Interviewer: The surface this nanobody covers is a mostly helical face of a MafI family immunity protein from Gammaproteobacteria, where aromatic and aliphatic side chains lie among acidic ones.

The target sequence is: MATVAGTKLKSLGETFNDRVSAEELNYALSYIDFGEEPLALEMLCDHICEHEIIITKNEYESICKLNSSLNNPLDKNVINHLKSLISS

The starting nanobody is: QVQLQESGGGLVQPGGSLRLSCAASGFYDSIAYMYWVRQAPEKGLEWVSTIRWKSGKIYYKDSVKGRFTVSRDNAKNTLYLQMNSLKPEDAAQYYCAADTEENLGLLAYRGQGTQVTVSS

Here is the predicted structure of the unmutated complex.
Amino acid sequence: MATVAGTKLKSLGETFNDRVSAEELNYALSYIDFGEEPLALEMLCDHICEHEIIITKNEYESICKLNSSLNNPLDKNVINHLKSLISS
Amino acid sequence: QVQLQESGGGLVQPGGSLRLSCAASGFYDSIAYMYWVRQAPEKGLEWVSTIRWKSGKIYYKDSVKGRFTVSRDNAKNTLYLQMNSLKPEDAAQYYCAADTEENLGLLAYRGQGTQVTVSS
């Protein structure tokens, strides 16, 4: 059964199709099928930070909402790094 | 020819320890991820731990944090899983898996597994 968080995370991930390789995006999101939505979020965000991918404010806010709903799997350093990647 | 060979399983009492090894060979392309999954007889496949190969960042399933430790030996191309404080619910067939940068499908390469039994 699909979870609300898993559905929202897949939708968020699809917004990155033009910035994240399809292979890496699909890899991170596949952890949702293991019931590991917190890990899927961590994997996606670690990839975004490692490759310095620019994100929108709306994407950042969606990440933060998902992080809270998933019991805060993201480290503070990752959240701060993501904030620094928001386009003006 | 790509091979993953697990070893180190066995029978242990609750609270005991085991160290699993996964020897990787035949990988020409860069390994992107290596990970441990497990399957108990009446359950589906369960993720345990993943390492991002280049950065060395390690992720653990919450139920094993503090008890299981992943490490690696790059010279031997070997992944380890140190399992301490084993519980009956940890009993399973443990599989090592790997994905490469060119073949990023979860469980793209998987070994035959090694059995961990925890007697109560």

How do the two meet?

Designer: All structures and outcomes here come from computation, with interfaces scored in a model and nothing measured by experiment. Numbering runs sequentially along each chain, without an antibody scheme. The binder's CDR3 lies over target Y27, Y31 and F34, and its framework residues L45 and W47 also reach F34. CDR2 covers target L39 and M43 and the acidic D46 and E50.

Interviewer: The first trial is W53G in CDR2, where the tryptophan has no steady target contact. What happens?

Designer: It is predicted to be tolerated, and the starting design remains the current lead. Glycine makes no steady contact either, so the large ring appears dispensable.

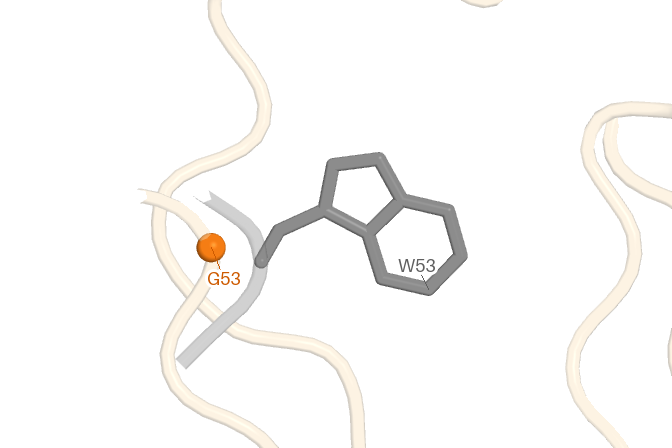
W53G, with the old side chain gray and the new residue orange; target residues, blue in close-ups, are too distant to be drawn. Here and below, any dashes link polar atoms that lie close in one sampled model; the text goes by what most predictions agree on, which may be fewer bonds.

Interviewer: What about W53L/K54R? Neither original residue holds on to the target.

Designer: The score is about level, so neither mutation is kept. Binder R54 forms a salt bridge with target E50, while binder L45 loses target F34. A new charge pair does not guarantee a net gain.

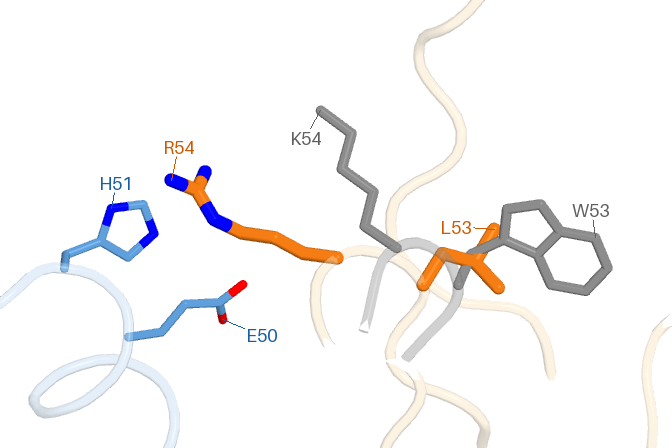
W53L/K54R beside target E50 and H51.

Interviewer: Next is R52A/Y59F/L107F. Binder R52 pairs with target E24 and E50. Binder Y59 lies against target L39, E42 and M43 and hydrogen-bonds to D46, while L107 in CDR3 grazes target F34.

Designer: Predicted affinity falls sharply, and the binder cannot be placed reliably. Removing both a positive charge and a hydroxyl that face acidic residues is a plausible cause.

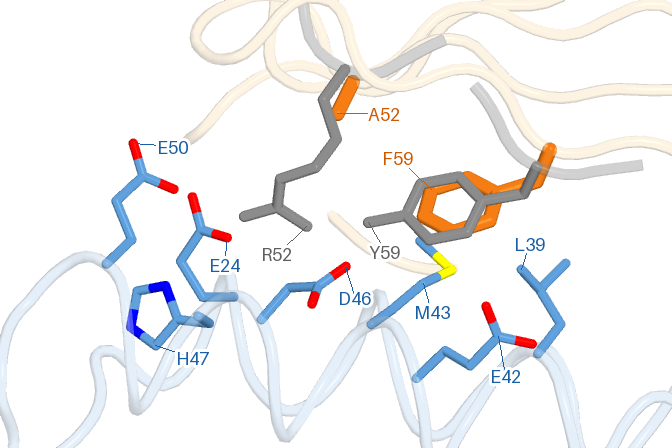
R52A and Y59F among target residues including E24, D46 and E50.

Interviewer: And S55Y/D99L/L107F? S55 in CDR2 skims target E50, D99 in CDR3 rests on target Y27, and binder L107 is at the edge of target F34.

Designer: Predicted affinity is about unchanged, and the current lead stays. Each new side chain settles against the corresponding target residue, but other contacts disappear, including the bridge from binder R52 to target E24. Gains and losses may cancel.

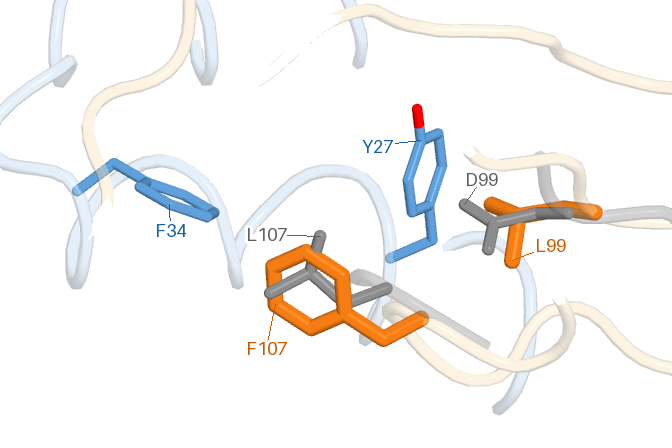
D99L and L107F with target Y27 and F34.

Interviewer: What does L107F do alone, replacing that glancing contact with target F34?

Designer: It is inferior by the score and is set aside. The phenylalanine does meet F34, but binder D99 loses target Y27. Perhaps this version of CDR3 accommodates the ring at a cost elsewhere.

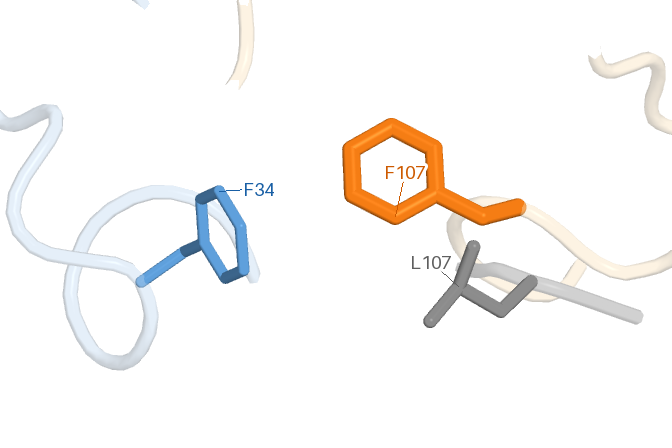
L107F next to target F34.

Interviewer: G105R changes a CDR3 glycine with no steady target contact. How does it fare?

Designer: Predicted affinity rises, and this becomes the current lead. The arginine only brushes target Y27, which binder L104 now contacts too, while binder Y33 loses its hydrogen bond to target E24. The contacts explain little, though replacing glycine may steady the loop, and positive charge may suit this acidic surface.

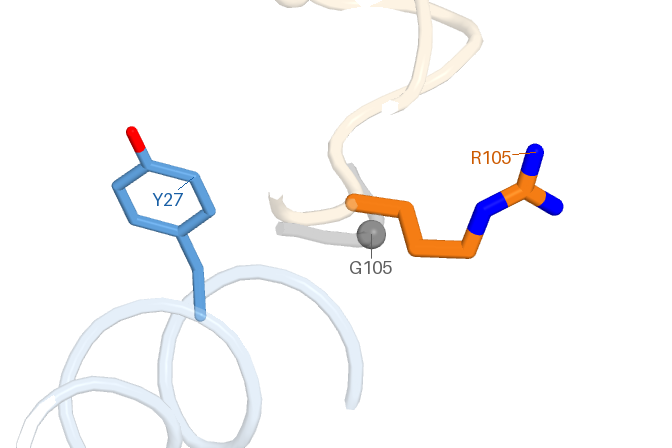
G105R near target Y27.

Interviewer: Then comes Y33L/T50V. Y33 in CDR1 lies against target Y27 and M43, and T50 in CDR2 also touches M43.

Designer: The pair is predicted to be severely damaging, with no trustworthy bound arrangement. The binder may need the flat ring, the threonine hydroxyl or both.

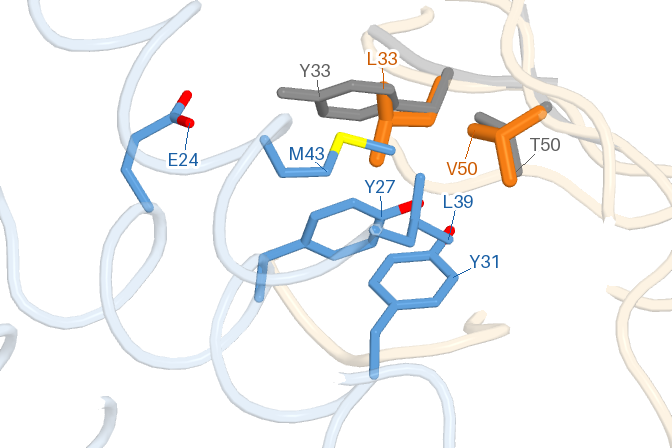
Y33L/T50V laid onto the earlier design's pose, near target Y27, Y31 and M43.

Interviewer: What of Y59R/L104R? Binder Y59 spans target L39, E42, M43 and D46, and binder L104 covers target E23, E24 and Y27.

Designer: It is far inferior by the score. Binder R59 bridges to target E42 and binder R104 to target E24, but these positions give up M43, D46, E23 and Y27. Exposed salt bridges probably repay little of the lost close fit.

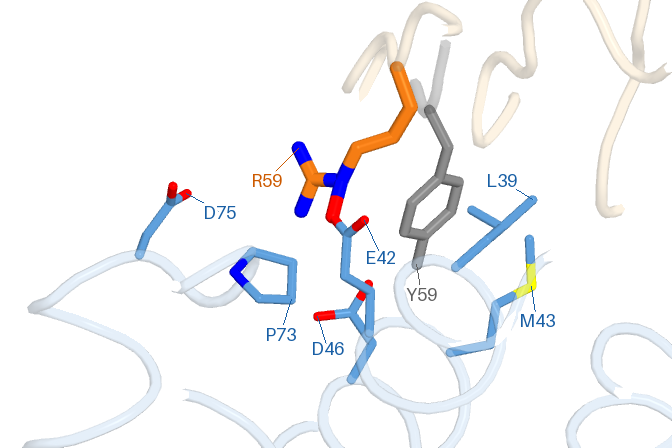
Y59R with target residues including L39, E42, M43 and D46.

Interviewer: Y59N/D99E changes the same tyrosine along with binder D99, which in the current lead hydrogen-bonds to target Y27.

Designer: Predicted affinity falls steeply, and the binder shifts position. Its N59 now bonds to target Y27 and its E99 to target N26, while its R52 loses the bridge to target E50. Asparagine may be too short to fill the tyrosine's place, though either mutation could drive the shift.

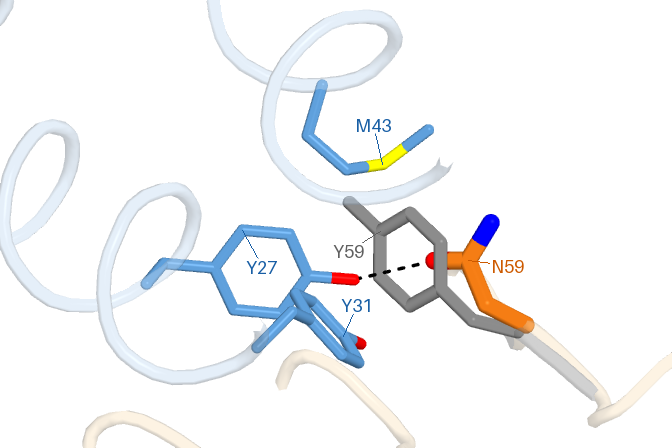
Y59N with the old binder laid onto the new pose, beside target Y27, Y31 and M43.

Interviewer: How about R52D/Y59H/L106M? Binder R52 touches target D46 and H47 and pairs with E50, binder Y59 bonds to target D46, and binder L106 covers target Y27, Y31 and F34.

Designer: This is predicted to be very damaging. The aspartate finds no steady partner, the histidine keeps only target L39 and M43, and the methionine loses target Y27. The target's acids likely repel the aspartate, but its share of the loss is unknown.

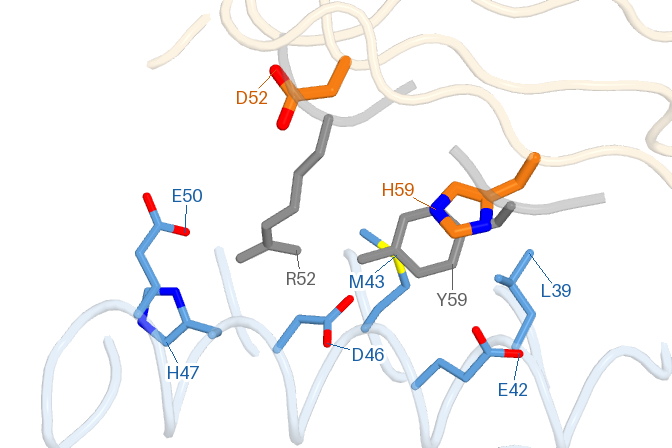
R52D and Y59H with target residues including M43, D46 and E50.

Interviewer: Y33F removes the hydroxyl from the binder ring lying on target Y27 and M43. What follows?

Designer: It is predicted to be tolerated, without displacing the current lead. Phenylalanine keeps both neighbours, which suggests that the ring does the work here.

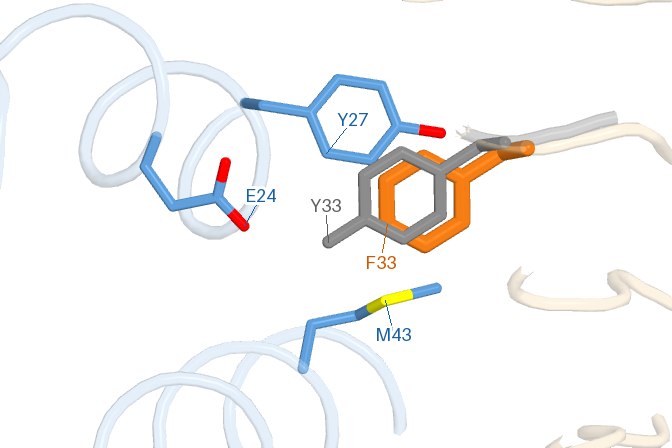
Y33F with target E24, Y27 and M43.

Interviewer: And S55T/D99S? Binder S55 skims target E50, and binder D99 still leans on and bonds to target Y27.

Designer: It is superior by the score, and both mutations join G105R in the current lead. T55 has no steady contact and S99 only grazes target Y27. However, Y35 in CDR1 now lies against Y27 and hydrogen-bonds to it, and binder L107 closes on target F34. The smaller serine may make room for Y35, though its effect is not isolated.

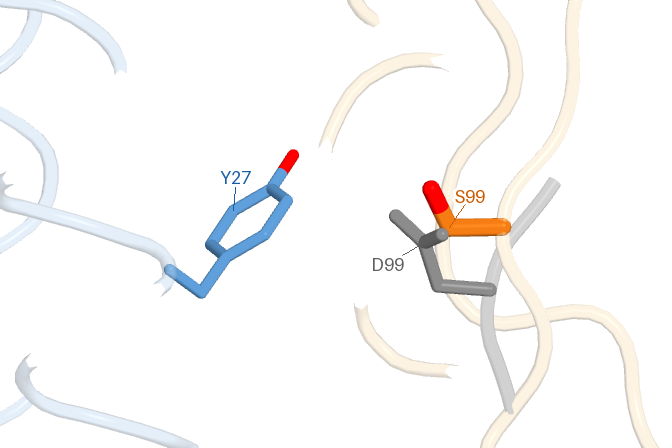
D99S beside target Y27.

Interviewer: Next is W53G/K54R/L107F. Binder W53 and K54 have no steady partners, and L107 now sits against target F34.

Designer: The combination is predicted to be advantageous, and all three are carried forward. Binder R54 bridges to target E50, binder T55 gains contact with E50, and binder F107 lies on target F34. Earlier trials with these mutations were level or inferior, so their value seems to depend on the surrounding sequence.

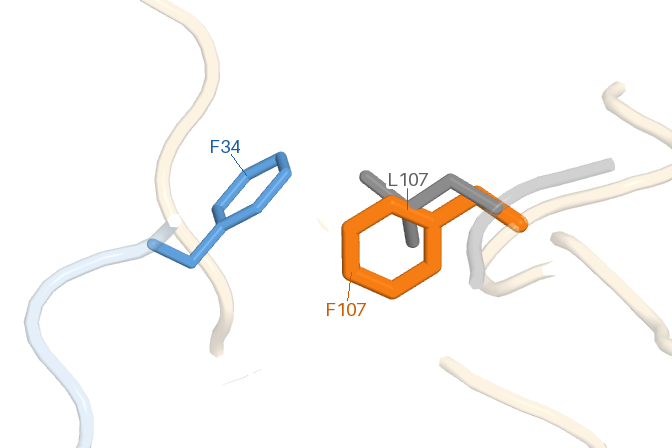
L107F alongside target F34.

Interviewer: R52E/R54K/T55N alters CDR2 where both arginines pair with target E50 and the threonine touches it. What is the result?

Designer: Predicted affinity falls a long way, and no dependable pose emerges. Placing a glutamate opposite target E50 is the likeliest problem, since like charges repel.

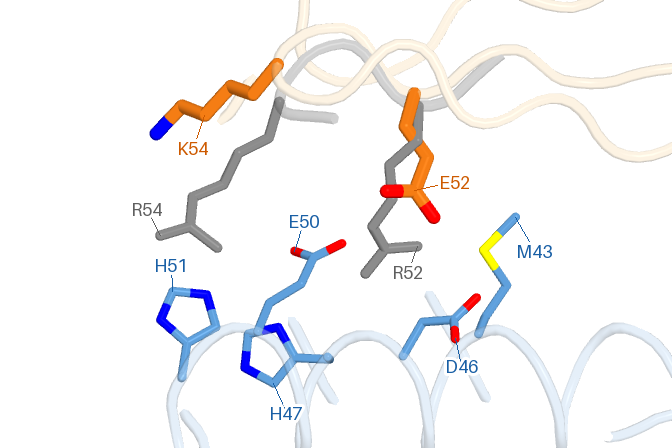
R52E and R54K laid onto the earlier design's pose, near target D46, E50 and H51.

Interviewer: What about R52G/R54K, which replaces those same partners of target E50 without adding an acid?

Designer: It is far inferior by the score. Glycine makes no steady contact, and lysine only brushes target E50 and H51. Since earlier leads carry K54, losing binder R52 is the stronger suspect, even without repulsion.

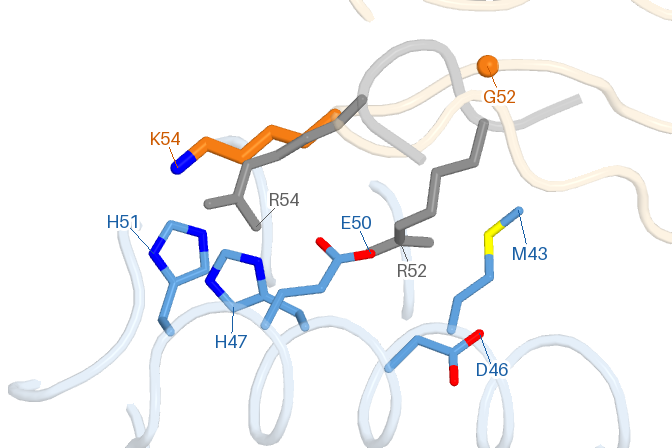
R52G/R54K with target residues including H47, E50 and H51.

Interviewer: Now Y35T/R54S/Y59H. These binder residues hydrogen-bond to target Y27, pair with target E50 and hydrogen-bond to target D46, respectively.

Designer: The set is predicted to be tolerated, and the current lead stands. T35 retains little contact, but S54 hydrogen-bonds to target E50, and H59 to target E42 and D46. Binder R52 also regains its bridge to target E24. These polar contacts may compensate, and the histidine here bonds to D46, which it does not do in R52D/Y59H/L106M.

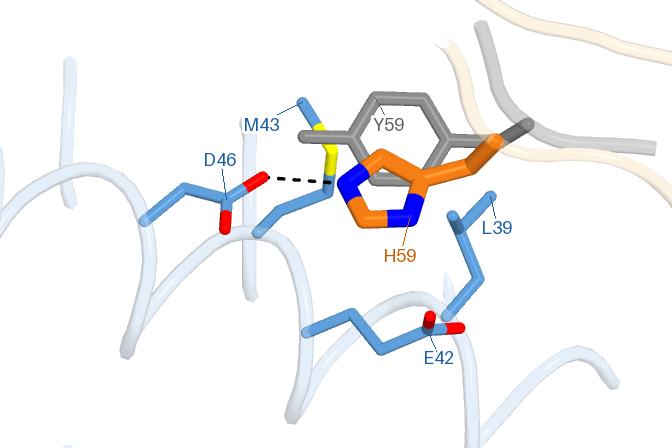
Y59H with target L39, E42, M43 and D46.

Interviewer: And T50V/R54H/F107Y? Binder T50 hydrogen-bonds to target Y31 and touches M43, binder R54 pairs with target E50, and binder F107 rests on target F34.

Designer: It is predicted to be highly damaging, leaving the binder's placement uncertain. Valine resembles threonine in shape but lacks its hydroxyl. Both trials containing T50V fare this way, which casts suspicion on it without isolating it.

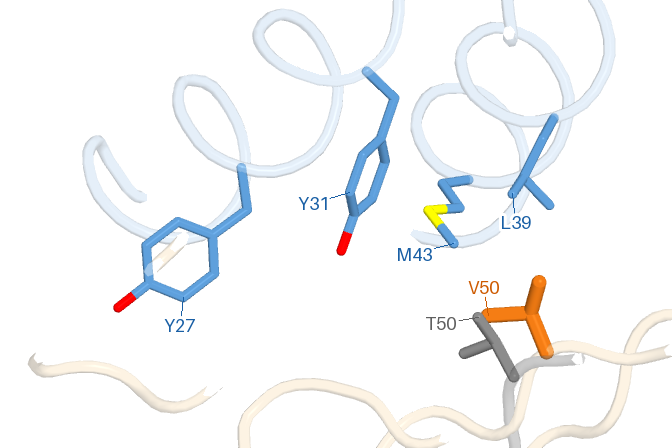
T50V laid onto the earlier design's pose, with target Y27, Y31, L39 and M43.

Interviewer: What does R52G/K57R/Y59F do? Binder R52 bridges to target E50, while binder K57 and Y59 hold target D46 by a salt bridge and a hydrogen bond.

Designer: Predicted affinity falls heavily. R57 preserves the bridge and F59 still covers target L39, E42 and M43, but the hydrogen bond to D46 is gone and G52 has no steady partner. Those polar losses probably account for the drop.

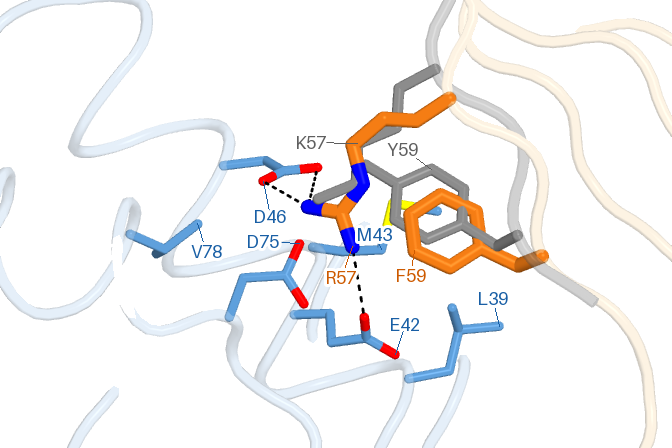
K57R and Y59F with target residues including L39, E42, M43 and D46.

Interviewer: A32S changes a CDR1 alanine with no steady target contact. Does it matter?

Designer: Predicted affinity holds about steady, and the mutation is not kept. The serine also finds no lasting partner, so its hydroxyl seems to add nothing.

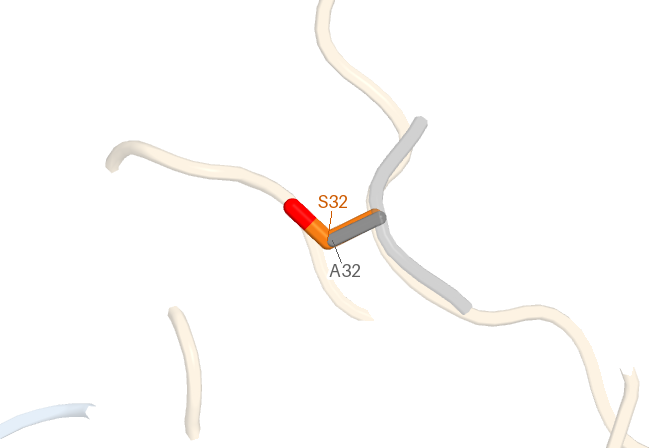
A32S, with no target residue near enough to be drawn.

Interviewer: Which design is best overall?

Designer: The one carrying W53G/K54R/S55T/D99S/G105R/L107F. It is far superior to the start by the score, and its interface is predicted with confidence.

Its sequence is: QVQLQESGGGLVQPGGSLRLSCAASGFYDSIAYMYWVRQAPEKGLEWVSTIRGRTGKIYYKDSVKGRFTVSRDNAKNTLYLQMNSLKPEDAAQYYCAASTEENLRLFAYRGQGTQVTVSS

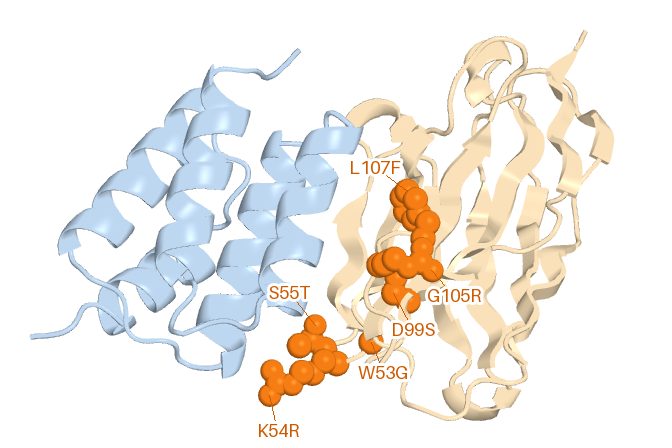
The whole final complex, with the target pale blue, the binder pale orange and side chains that differ from the start as orange spheres.

Interviewer: So what does this target want from a binder?

Designer: The predictions favor positive charge facing its acids: binder R52 and R54 at target E50, K57 at target D46, and framework K61 at target E36. Position 54 has some latitude, whereas every variant replacing R52 is far inferior, although each carries other mutations. At binder position 59, they favor a ring that covers target L39 and also hydrogen-bonds to D46, as tyrosine does and histidine sometimes can.

Over target Y27, Y31, F34 and M43, they favor close, largely hydrophobic cover. That comes from an aromatic ring at binder position 33, Y35, the small hydroxyl-bearing T50, and L104, L106 and F107 in CDR3, flanked by framework L45 and W47. A small residue at 99 may help, F107 depends on its setting, and positions 32 and 53 appear to contribute little directly.

The predictions argue against an acid or a tiny residue at binder position 52, against losing the hydrogen bonds from 50 and 59, and against trading a broad, close fit for an exposed salt bridge.